Q: What surface does the binder cover on this target, a Complex 1 LYR protein domain-containing protein from Trypanosomatidae? The starting design is an 80-residue minibinder.

Target sequence: MPAASRTVQRAVGRLRGQMIRTAHGFRDYNFRQYFVQHVKDDFAAIEKLSEEEKKKFLATEGRDKLRQLQRMTVVNQMYAKRPVYLDATARKSHHKHSDSASKPME

Starting binder: NLLSSSGRLSDEDKQRFVNMLEEFAKIGFPPEILGKAAALSLSRNPPSAKDIAKLLISRGSPELKKIAEYIYENVVKPNQ

Structure prediction before any mutation:
Amino acid sequence: MPAASRTVQRAVGRLRGQMIRTAHGFRDYNFRQYFVQHVKDDFAAIEKLSEEEKKKFLATEGRDKLRQLQRMTVVNQMYAKRPVYLDATARKSHHKHSDSASKPME
Amino acid sequence: NLLSSSGRLSDEDKQRFVNMLEEFAKIGFPPEILGKAAALSLSRNPPSAKDIAKLLISRGSPELKKIAEYIYENVVKPNQ
């Protein structure tokens, strides 16, 4: 019984850590500060849930919330930099004998 | 002050910011949260915020209109 409860608590803590690390991946300062705090607030509420409710959260929502946040940070990182694939397409229109042009993008 | 005069985003950067917000909305993140984060990011740049709000509205989606309204009310309108 105590060992099973500690296992759920560790899983919640691990997910919180993953989400905090993910939120620190925002390149925009204001997005980063906002979402780090948003994650902390969400988990403060999750910590008040019963063991059964925490298990249900981990099984049904936790991975999806982490994935959603990960997608957002990747998008933010991409839009903080110039899109490279637009320039790569232009360069691939060169000569077909070149190794870099052996796979036309068309 | 150089900091106050250097904030206007290029047309390319405004389009990139709008495209980013559109992708966030497609992921399913709530528009009101996106509006708050965007307004904070643009809080020192009302001219760019106005341009971005217009671009978001022109995209036509209800989610982006909500984001644009928040930016307008909290960044653009107070600085007119």

A: It covers a mostly helical surface where the target's Phe31, Tyr34 and Phe35 join Met72, Val75 and Tyr79, with polar residues such as Asn30, His38 and Gln68 alongside. The binder meets it with its first two helices and the loop between them. Every structure here, and every gain, loss or lack of change, is a computational estimate rather than a measurement. Each variant is made from, and compared with, the best design so far, called the incumbent.

Q: What happens with Arg16Leu and Phe29Lys together?

A: Predicted binding is greatly reduced. Arg16, in the binder's first helix, lies against target Tyr79 and hydrogen-bonds to the target backbone at Tyr79 and Lys81. Phe29, in the loop, contacts target Phe35, His38, Gln68 and Met72. Leucine's side chain cannot make those hydrogen bonds, and lysine brings charge to a partly oily patch. Either could matter, but the variant has no reliable modelled placement, and the effects cannot be separated.

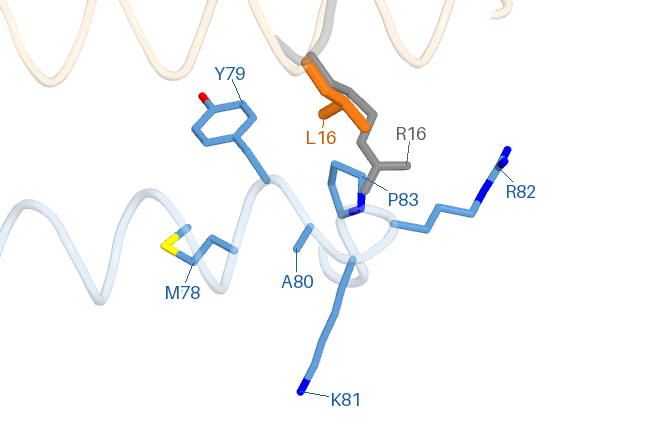
Arg16Leu overlaid on the incumbent's pose, with the old side chain gray, the new one orange, and target residues including Tyr79, Lys81 and Arg82 blue. Dashes in these pictures mark polar contacts in a single prediction; only those that persist from model to model count as bonds in the text.

Q: How does Met20Phe fare?

A: It is predicted to be very damaging. Met20 reaches from the first helix to target Phe31, Asn76 and Tyr79. With phenylalanine there, no dependable complex emerges. A rigid ring may be unable to follow the path of the flexible methionine chain, even though both are hydrophobic.

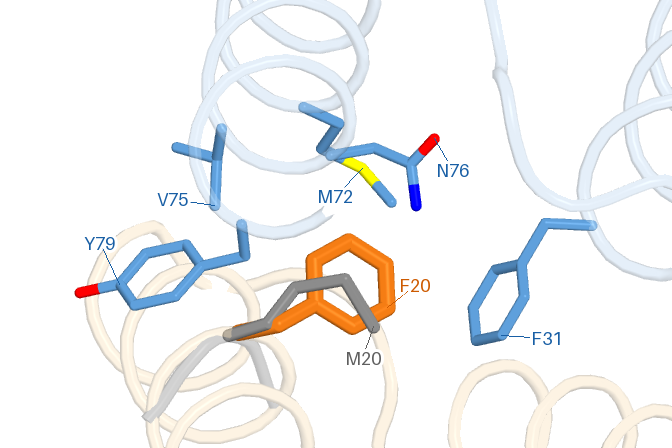
Met20Phe laid onto the incumbent's pose beside target Phe31, Asn76 and Tyr79.

Q: And Ala37Glu?

A: Predicted binding is sharply reduced. Ala37, in the second helix, rests its methyl group on target Phe31. The variant's position on the target is uncertain, but glutamate plausibly adds too much bulk and a charge that is costly to bury against an aromatic ring.

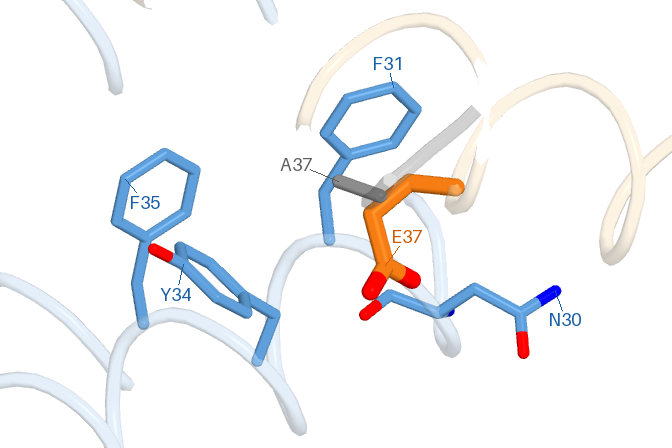
Ala37Glu with target Asn30, Phe31, Tyr34 and Phe35.

Q: What does Ile27Gln do?

A: This mutation is predicted to be strongly damaging. Ile27, in the first helix, nestles against target Gln68, Arg71 and Met72, whereas glutamine only grazes target Val75. The binder shifts, and its Ser41 trades a hydrogen bond to target Asp28 for contact with target Asn30. Isoleucine's branched, nonpolar shape probably helps seat this end of the helix.

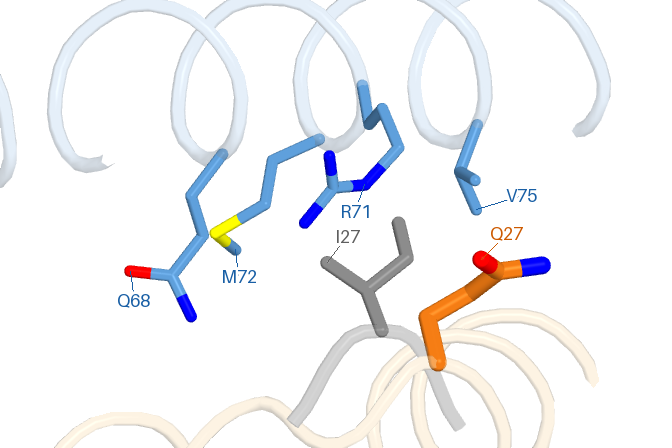
Ile27Gln with target Gln68, Arg71, Met72 and Val75.

Q: What about Met20Val?

A: Predicted binding is reduced by a wide margin, and the binder cannot be placed with confidence. Valine is nonpolar but short, so it may fail to span target Phe31, Asn76 and Tyr79 as methionine does. Its branching near the backbone also tends to suit helices less well.

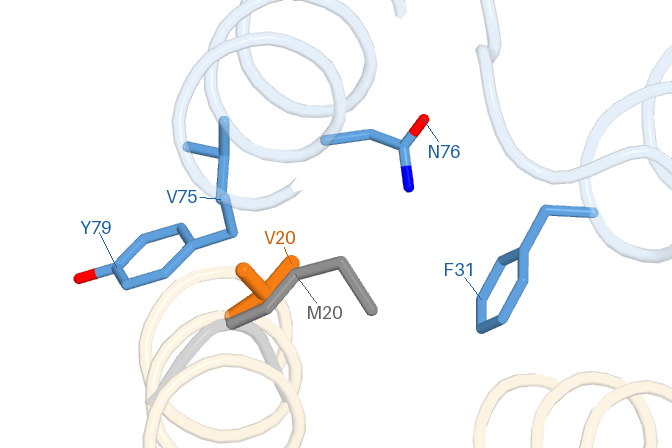
Met20Val overlaid on the incumbent's pose near target Phe31, Val75, Asn76 and Tyr79.

Q: Suppose Met20Phe is combined with Leu40Ser?

A: The pair is predicted to be highly damaging, with no trustworthy binding geometry. In the incumbent, Leu40 of the second helix touches target Asn30 and hydrogen-bonds to it through the backbone. Met20Phe already causes a large predicted loss alone, so this variant says little about the serine.

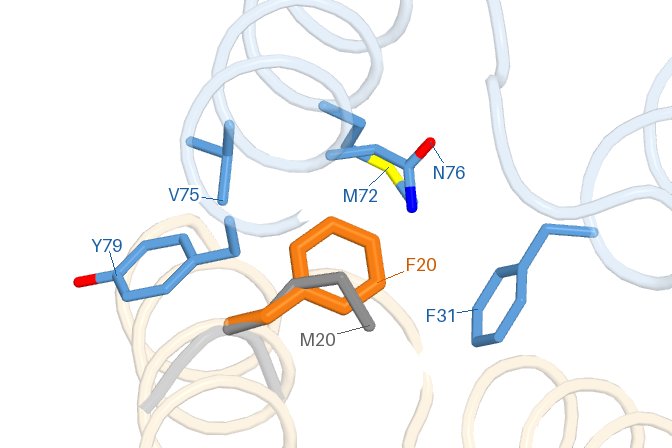
Met20Phe from the double variant, laid onto the incumbent's pose near target Phe31, Met72 and Tyr79.

Q: How do Leu34Gly and Ala38Leu do together?

A: Predicted binding is much reduced. In the second helix, Leu34 originally just brushes target Met72, and Ala38 just brushes target Phe31. The new Leu38 does settle against that ring, but Gly34 makes no lasting contact and the binder moves. Its Phe24 loses target Asn76, and its Phe29 loses target Gln68. Glycine may loosen the helix, or the larger leucine may push it out of place.

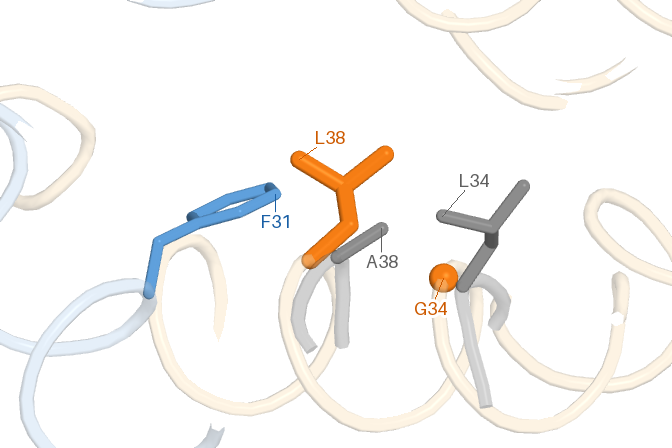
Ala38Leu and Leu34Gly with target Phe31, the old binder laid onto the new pose.

Q: What is the effect of Asn19Phe?

A: Predicted binding is essentially unchanged, so the starting design remains the incumbent. Either side chain at this first-helix position leans on target Tyr79, while binder Arg16 loses its hydrogen bond to that residue's backbone in the variant. Placing one aromatic ring beside another brings no net benefit here.

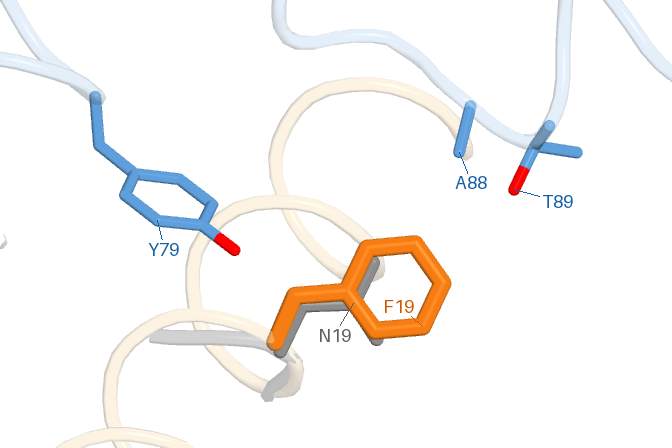
Asn19Phe with target Tyr79, Ala88 and Thr89, the old binder superposed on the new pose.

Q: And Met20Tyr?

A: Tyrosine is predicted to be severely damaging. No reliable arrangement replaces methionine's contacts with target Phe31, Asn76 and Tyr79. As with phenylalanine, the ring probably fits poorly, and adding a hydroxyl does not appear to compensate.

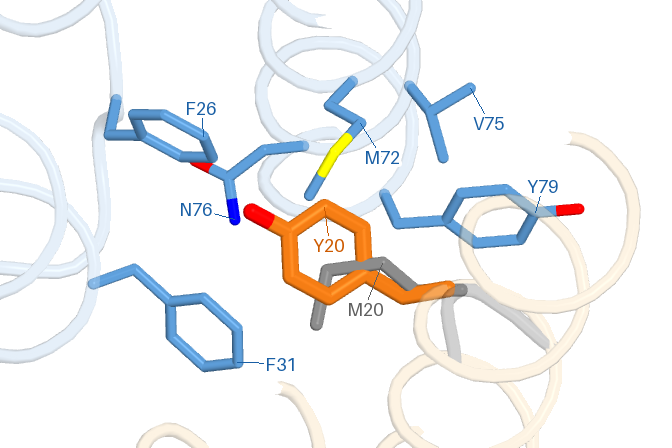
Met20Tyr placed on the incumbent's pose among target Phe26, Phe31, Asn76 and Tyr79.

Q: What comes of Arg16Tyr with Glu23Asp?

A: Predicted binding is greatly reduced, and the variant's contacts are uncertain. Tyrosine is unlikely to reproduce arginine's hydrogen bonds to the target backbone. Aspartate is one carbon shorter than Glu23, which reaches from the first helix to target Val75, and it is less favorable in helices. Neither mutation can be blamed individually.

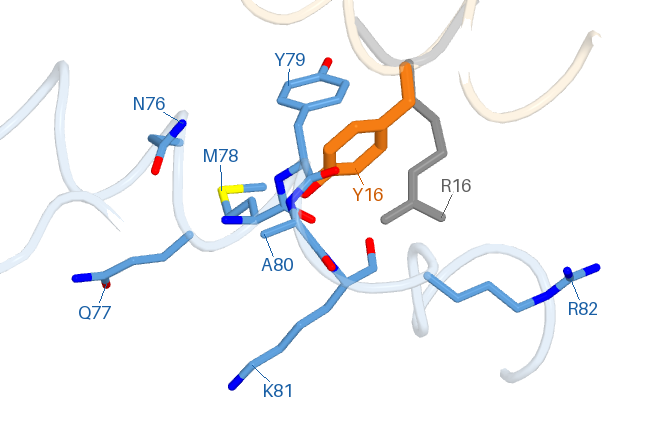
Arg16Tyr overlaid on the incumbent's pose near target Tyr79, Lys81 and Arg82.

Q: What about Gly28Thr with Leu40Ser?

A: Together they are predicted to be very damaging. In the binder's loop, Thr28 gains a hydrogen bond to target Gln68, which glycine hardly reaches. Ser40, however, keeps only a faint contact with target Asn30, losing leucine's packing and the backbone hydrogen bond. That loss is a plausible cause, although the threonine could also strain the loop.

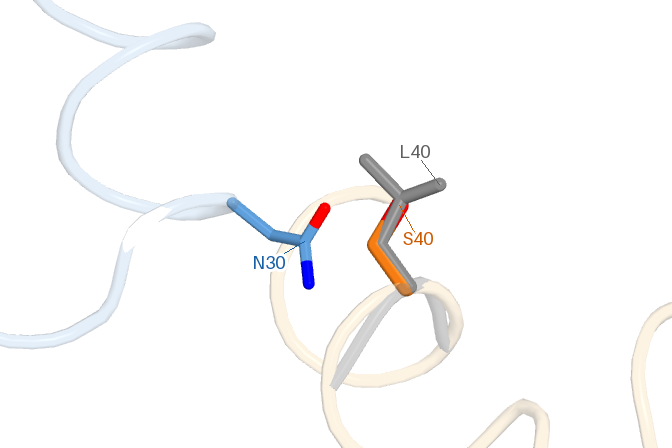
Leu40Ser beside target Asn30, the old binder laid onto the new pose.

Q: How does Met20His compare?

A: Predicted binding is heavily reduced, with no well-defined docking. Histidine puts a rigid, polar ring where methionine meets target Phe31, Asn76 and Tyr79. Taken with phenylalanine, tyrosine and valine, it suggests that this site favors a long, flexible, unbranched side chain.

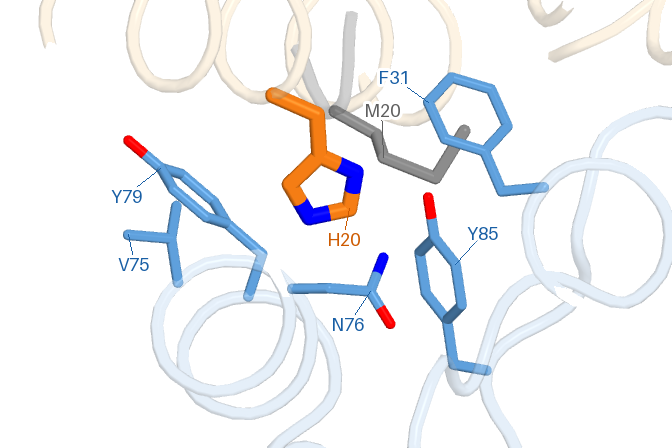
Met20His with target Phe31, Val75, Asn76 and Tyr79.

Q: What does Phe24Met do?

A: Predicted binding is improved, and this variant becomes the incumbent. From the first helix, methionine touches the same target residues as phenylalanine: Phe31, Met72, Val75 and Asn76. Binder Leu34 also now sits against target Met72. The more pliable side chain may let its neighbors settle closer in this design.

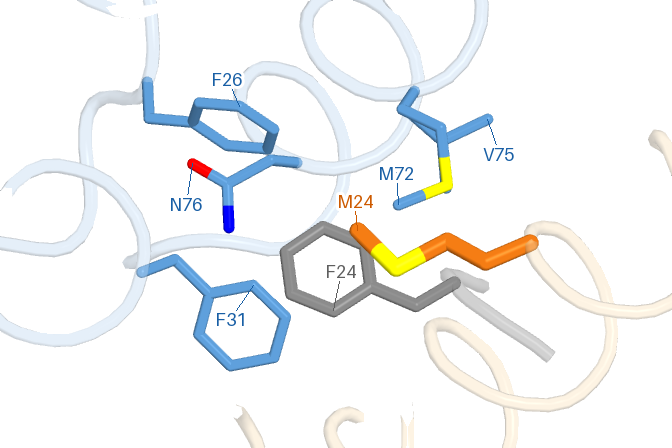
Phe24Met with target Phe31, Met72, Val75 and Asn76.

Q: With Met24 in place, what happens to Ala37Glu?

A: It is again predicted to be strongly damaging. Ala37 now contacts target Phe31, Tyr34 and Phe35, and the glutamate variant has no credible placement. The same result in two backgrounds supports the idea that this aromatic cluster accommodates a large, charged group poorly.

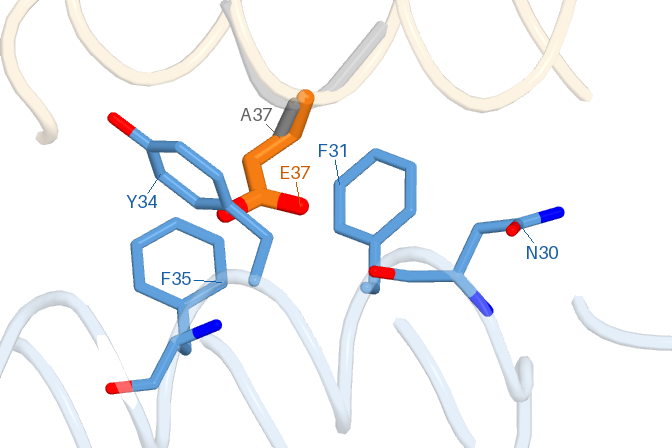
Ala37Glu laid onto the incumbent's pose against target Phe31, Tyr34 and Phe35.

Q: How about Phe29Tyr with Pro47Ala?

A: The combination is predicted to be advantageous, and both mutations join Met24 in the incumbent. Tyr29 keeps the loop's contacts with target Phe35, Gln68 and Met72. Position 47, in the third helix, has no persistent target contact before or after. The contacts therefore do not explain the gain, and neither mutation can take sole credit.

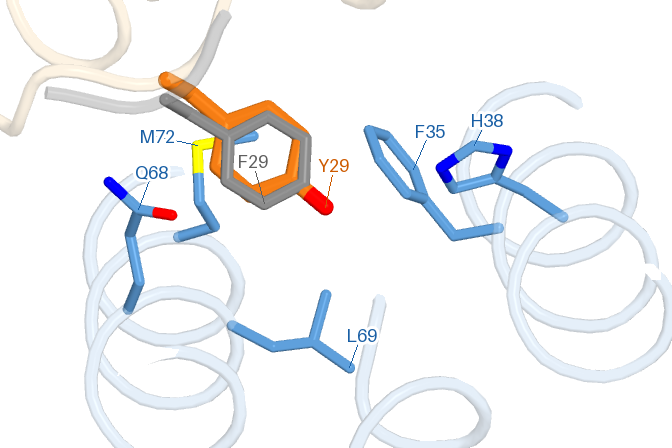
Phe29Tyr with target Phe35, His38, Gln68 and Met72.

Q: What if position 24 goes back, with Met24Phe?

A: Predicted binding is about unchanged, so Met24 stays. Both side chains again meet target Phe31, Met72, Val75 and Asn76. Methionine's earlier advantage seems to depend on the surrounding sequence, since either hydrophobic residue serves once Tyr29 and Ala47 are present.

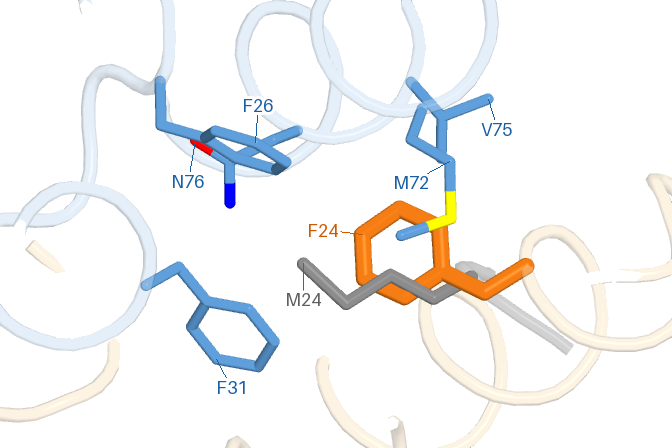
Met24Phe with target Phe31, Met72, Val75 and Asn76.

Q: And Gly28Val?

A: It is predicted to be tolerated, with no clear gain, and is not carried forward. Glycine only skims target Gln68, whereas valine rests on target Met72. The binder shifts and its Ser41 gains a hydrogen bond to target Asp28, but its Tyr29 pulls away from target Phe35, Gln68 and Met72. These changes may roughly cancel.

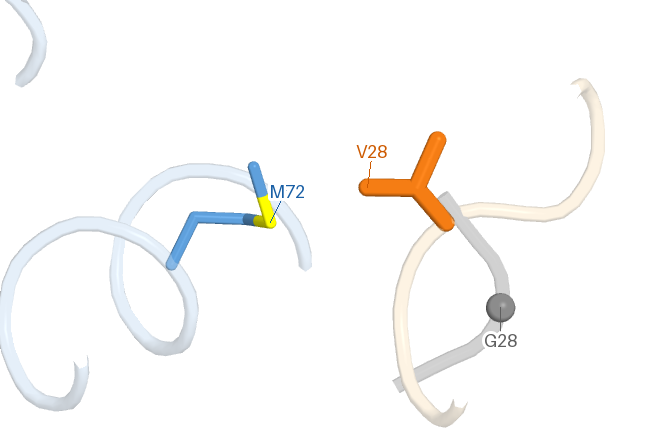
Gly28Val beside target Met72, the old binder superposed on the new pose.

Q: What does Leu34Tyr do?

A: Predicted binding is improved, making this variant the incumbent. Leucine contacts target Met72, while tyrosine reaches both that residue and target Phe35. Binder Tyr29 also gains a hydrogen bond to target His38. The larger ring plausibly fills space between the two target side chains and helps position the neighboring binder loop.

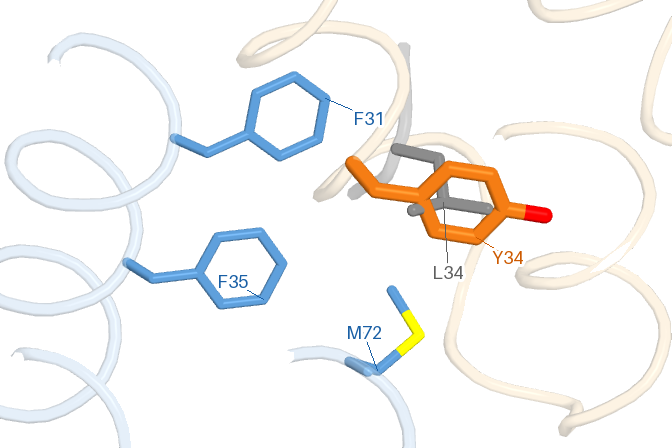
Leu34Tyr with target Phe31, Phe35 and Met72.

Q: How does Asn19Asp fare?

A: Predicted binding is effectively unchanged, and the incumbent keeps Asn19. The binder shifts, but aspartate still lies against target Tyr79. Together with the phenylalanine result, this suggests that the contact depends little on side-chain chemistry.

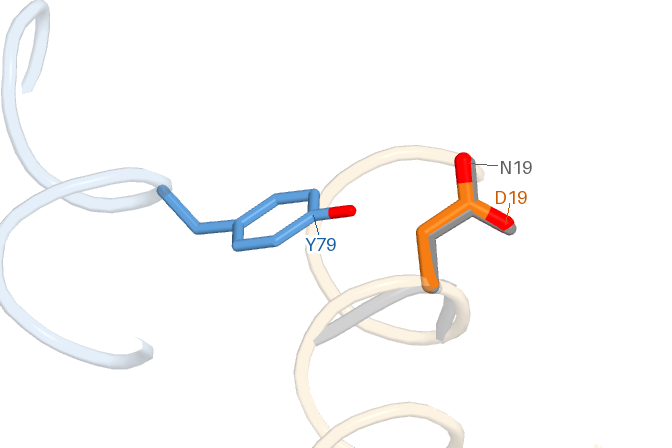
Asn19Asp beside target Tyr79, the old binder laid onto the new pose.

Q: Which design is best overall?

A: It is the one carrying Phe24Met, Phe29Tyr, Leu34Tyr and Pro47Ala. Its predicted binding is greatly improved over the start, and its interface is modelled with confidence.

Final binder: NLLSSSGRLSDEDKQRFVNMLEEMAKIGYPPEIYGKAAALSLSRNPASAKDIAKLLISRGSPELKKIAEYIYENVVKPNQ

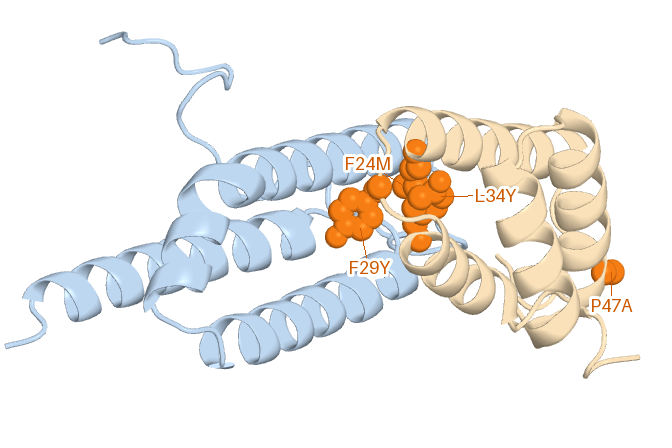
The whole final complex, with the target pale blue, the binder pale orange, and side chains that differ from the start as orange spheres.

Q: What does this target want from a binder?

A: The predictions favor closely fitted hydrophobic side chains over target Phe31, Phe35, Met72, Val75 and Tyr79. On the binder's first helix, that means methionine at 20, methionine or phenylalanine at 24, and isoleucine at 27. In the loop, they favor an aromatic residue at 29, where tyrosine can also hydrogen-bond to target His38. On the second helix, they favor tyrosine at 34, bridging target Phe35 and Met72, and a small alanine at 37 against the aromatic cluster.

Binder Arg16, which hydrogen-bonds to the target backbone, and Leu40, beside target Asn30, seem worth keeping, although the evidence comes only from paired mutations. Binder position 19 is permissive, and 28 accepts valine.

The predictions argue against rings or a short branched residue at 20, glutamine at 27 and glutamate at 37. They also caution against valuing a new contact in isolation, because a variant can gain one while losing others and end up with predicted binding that is unchanged or much reduced.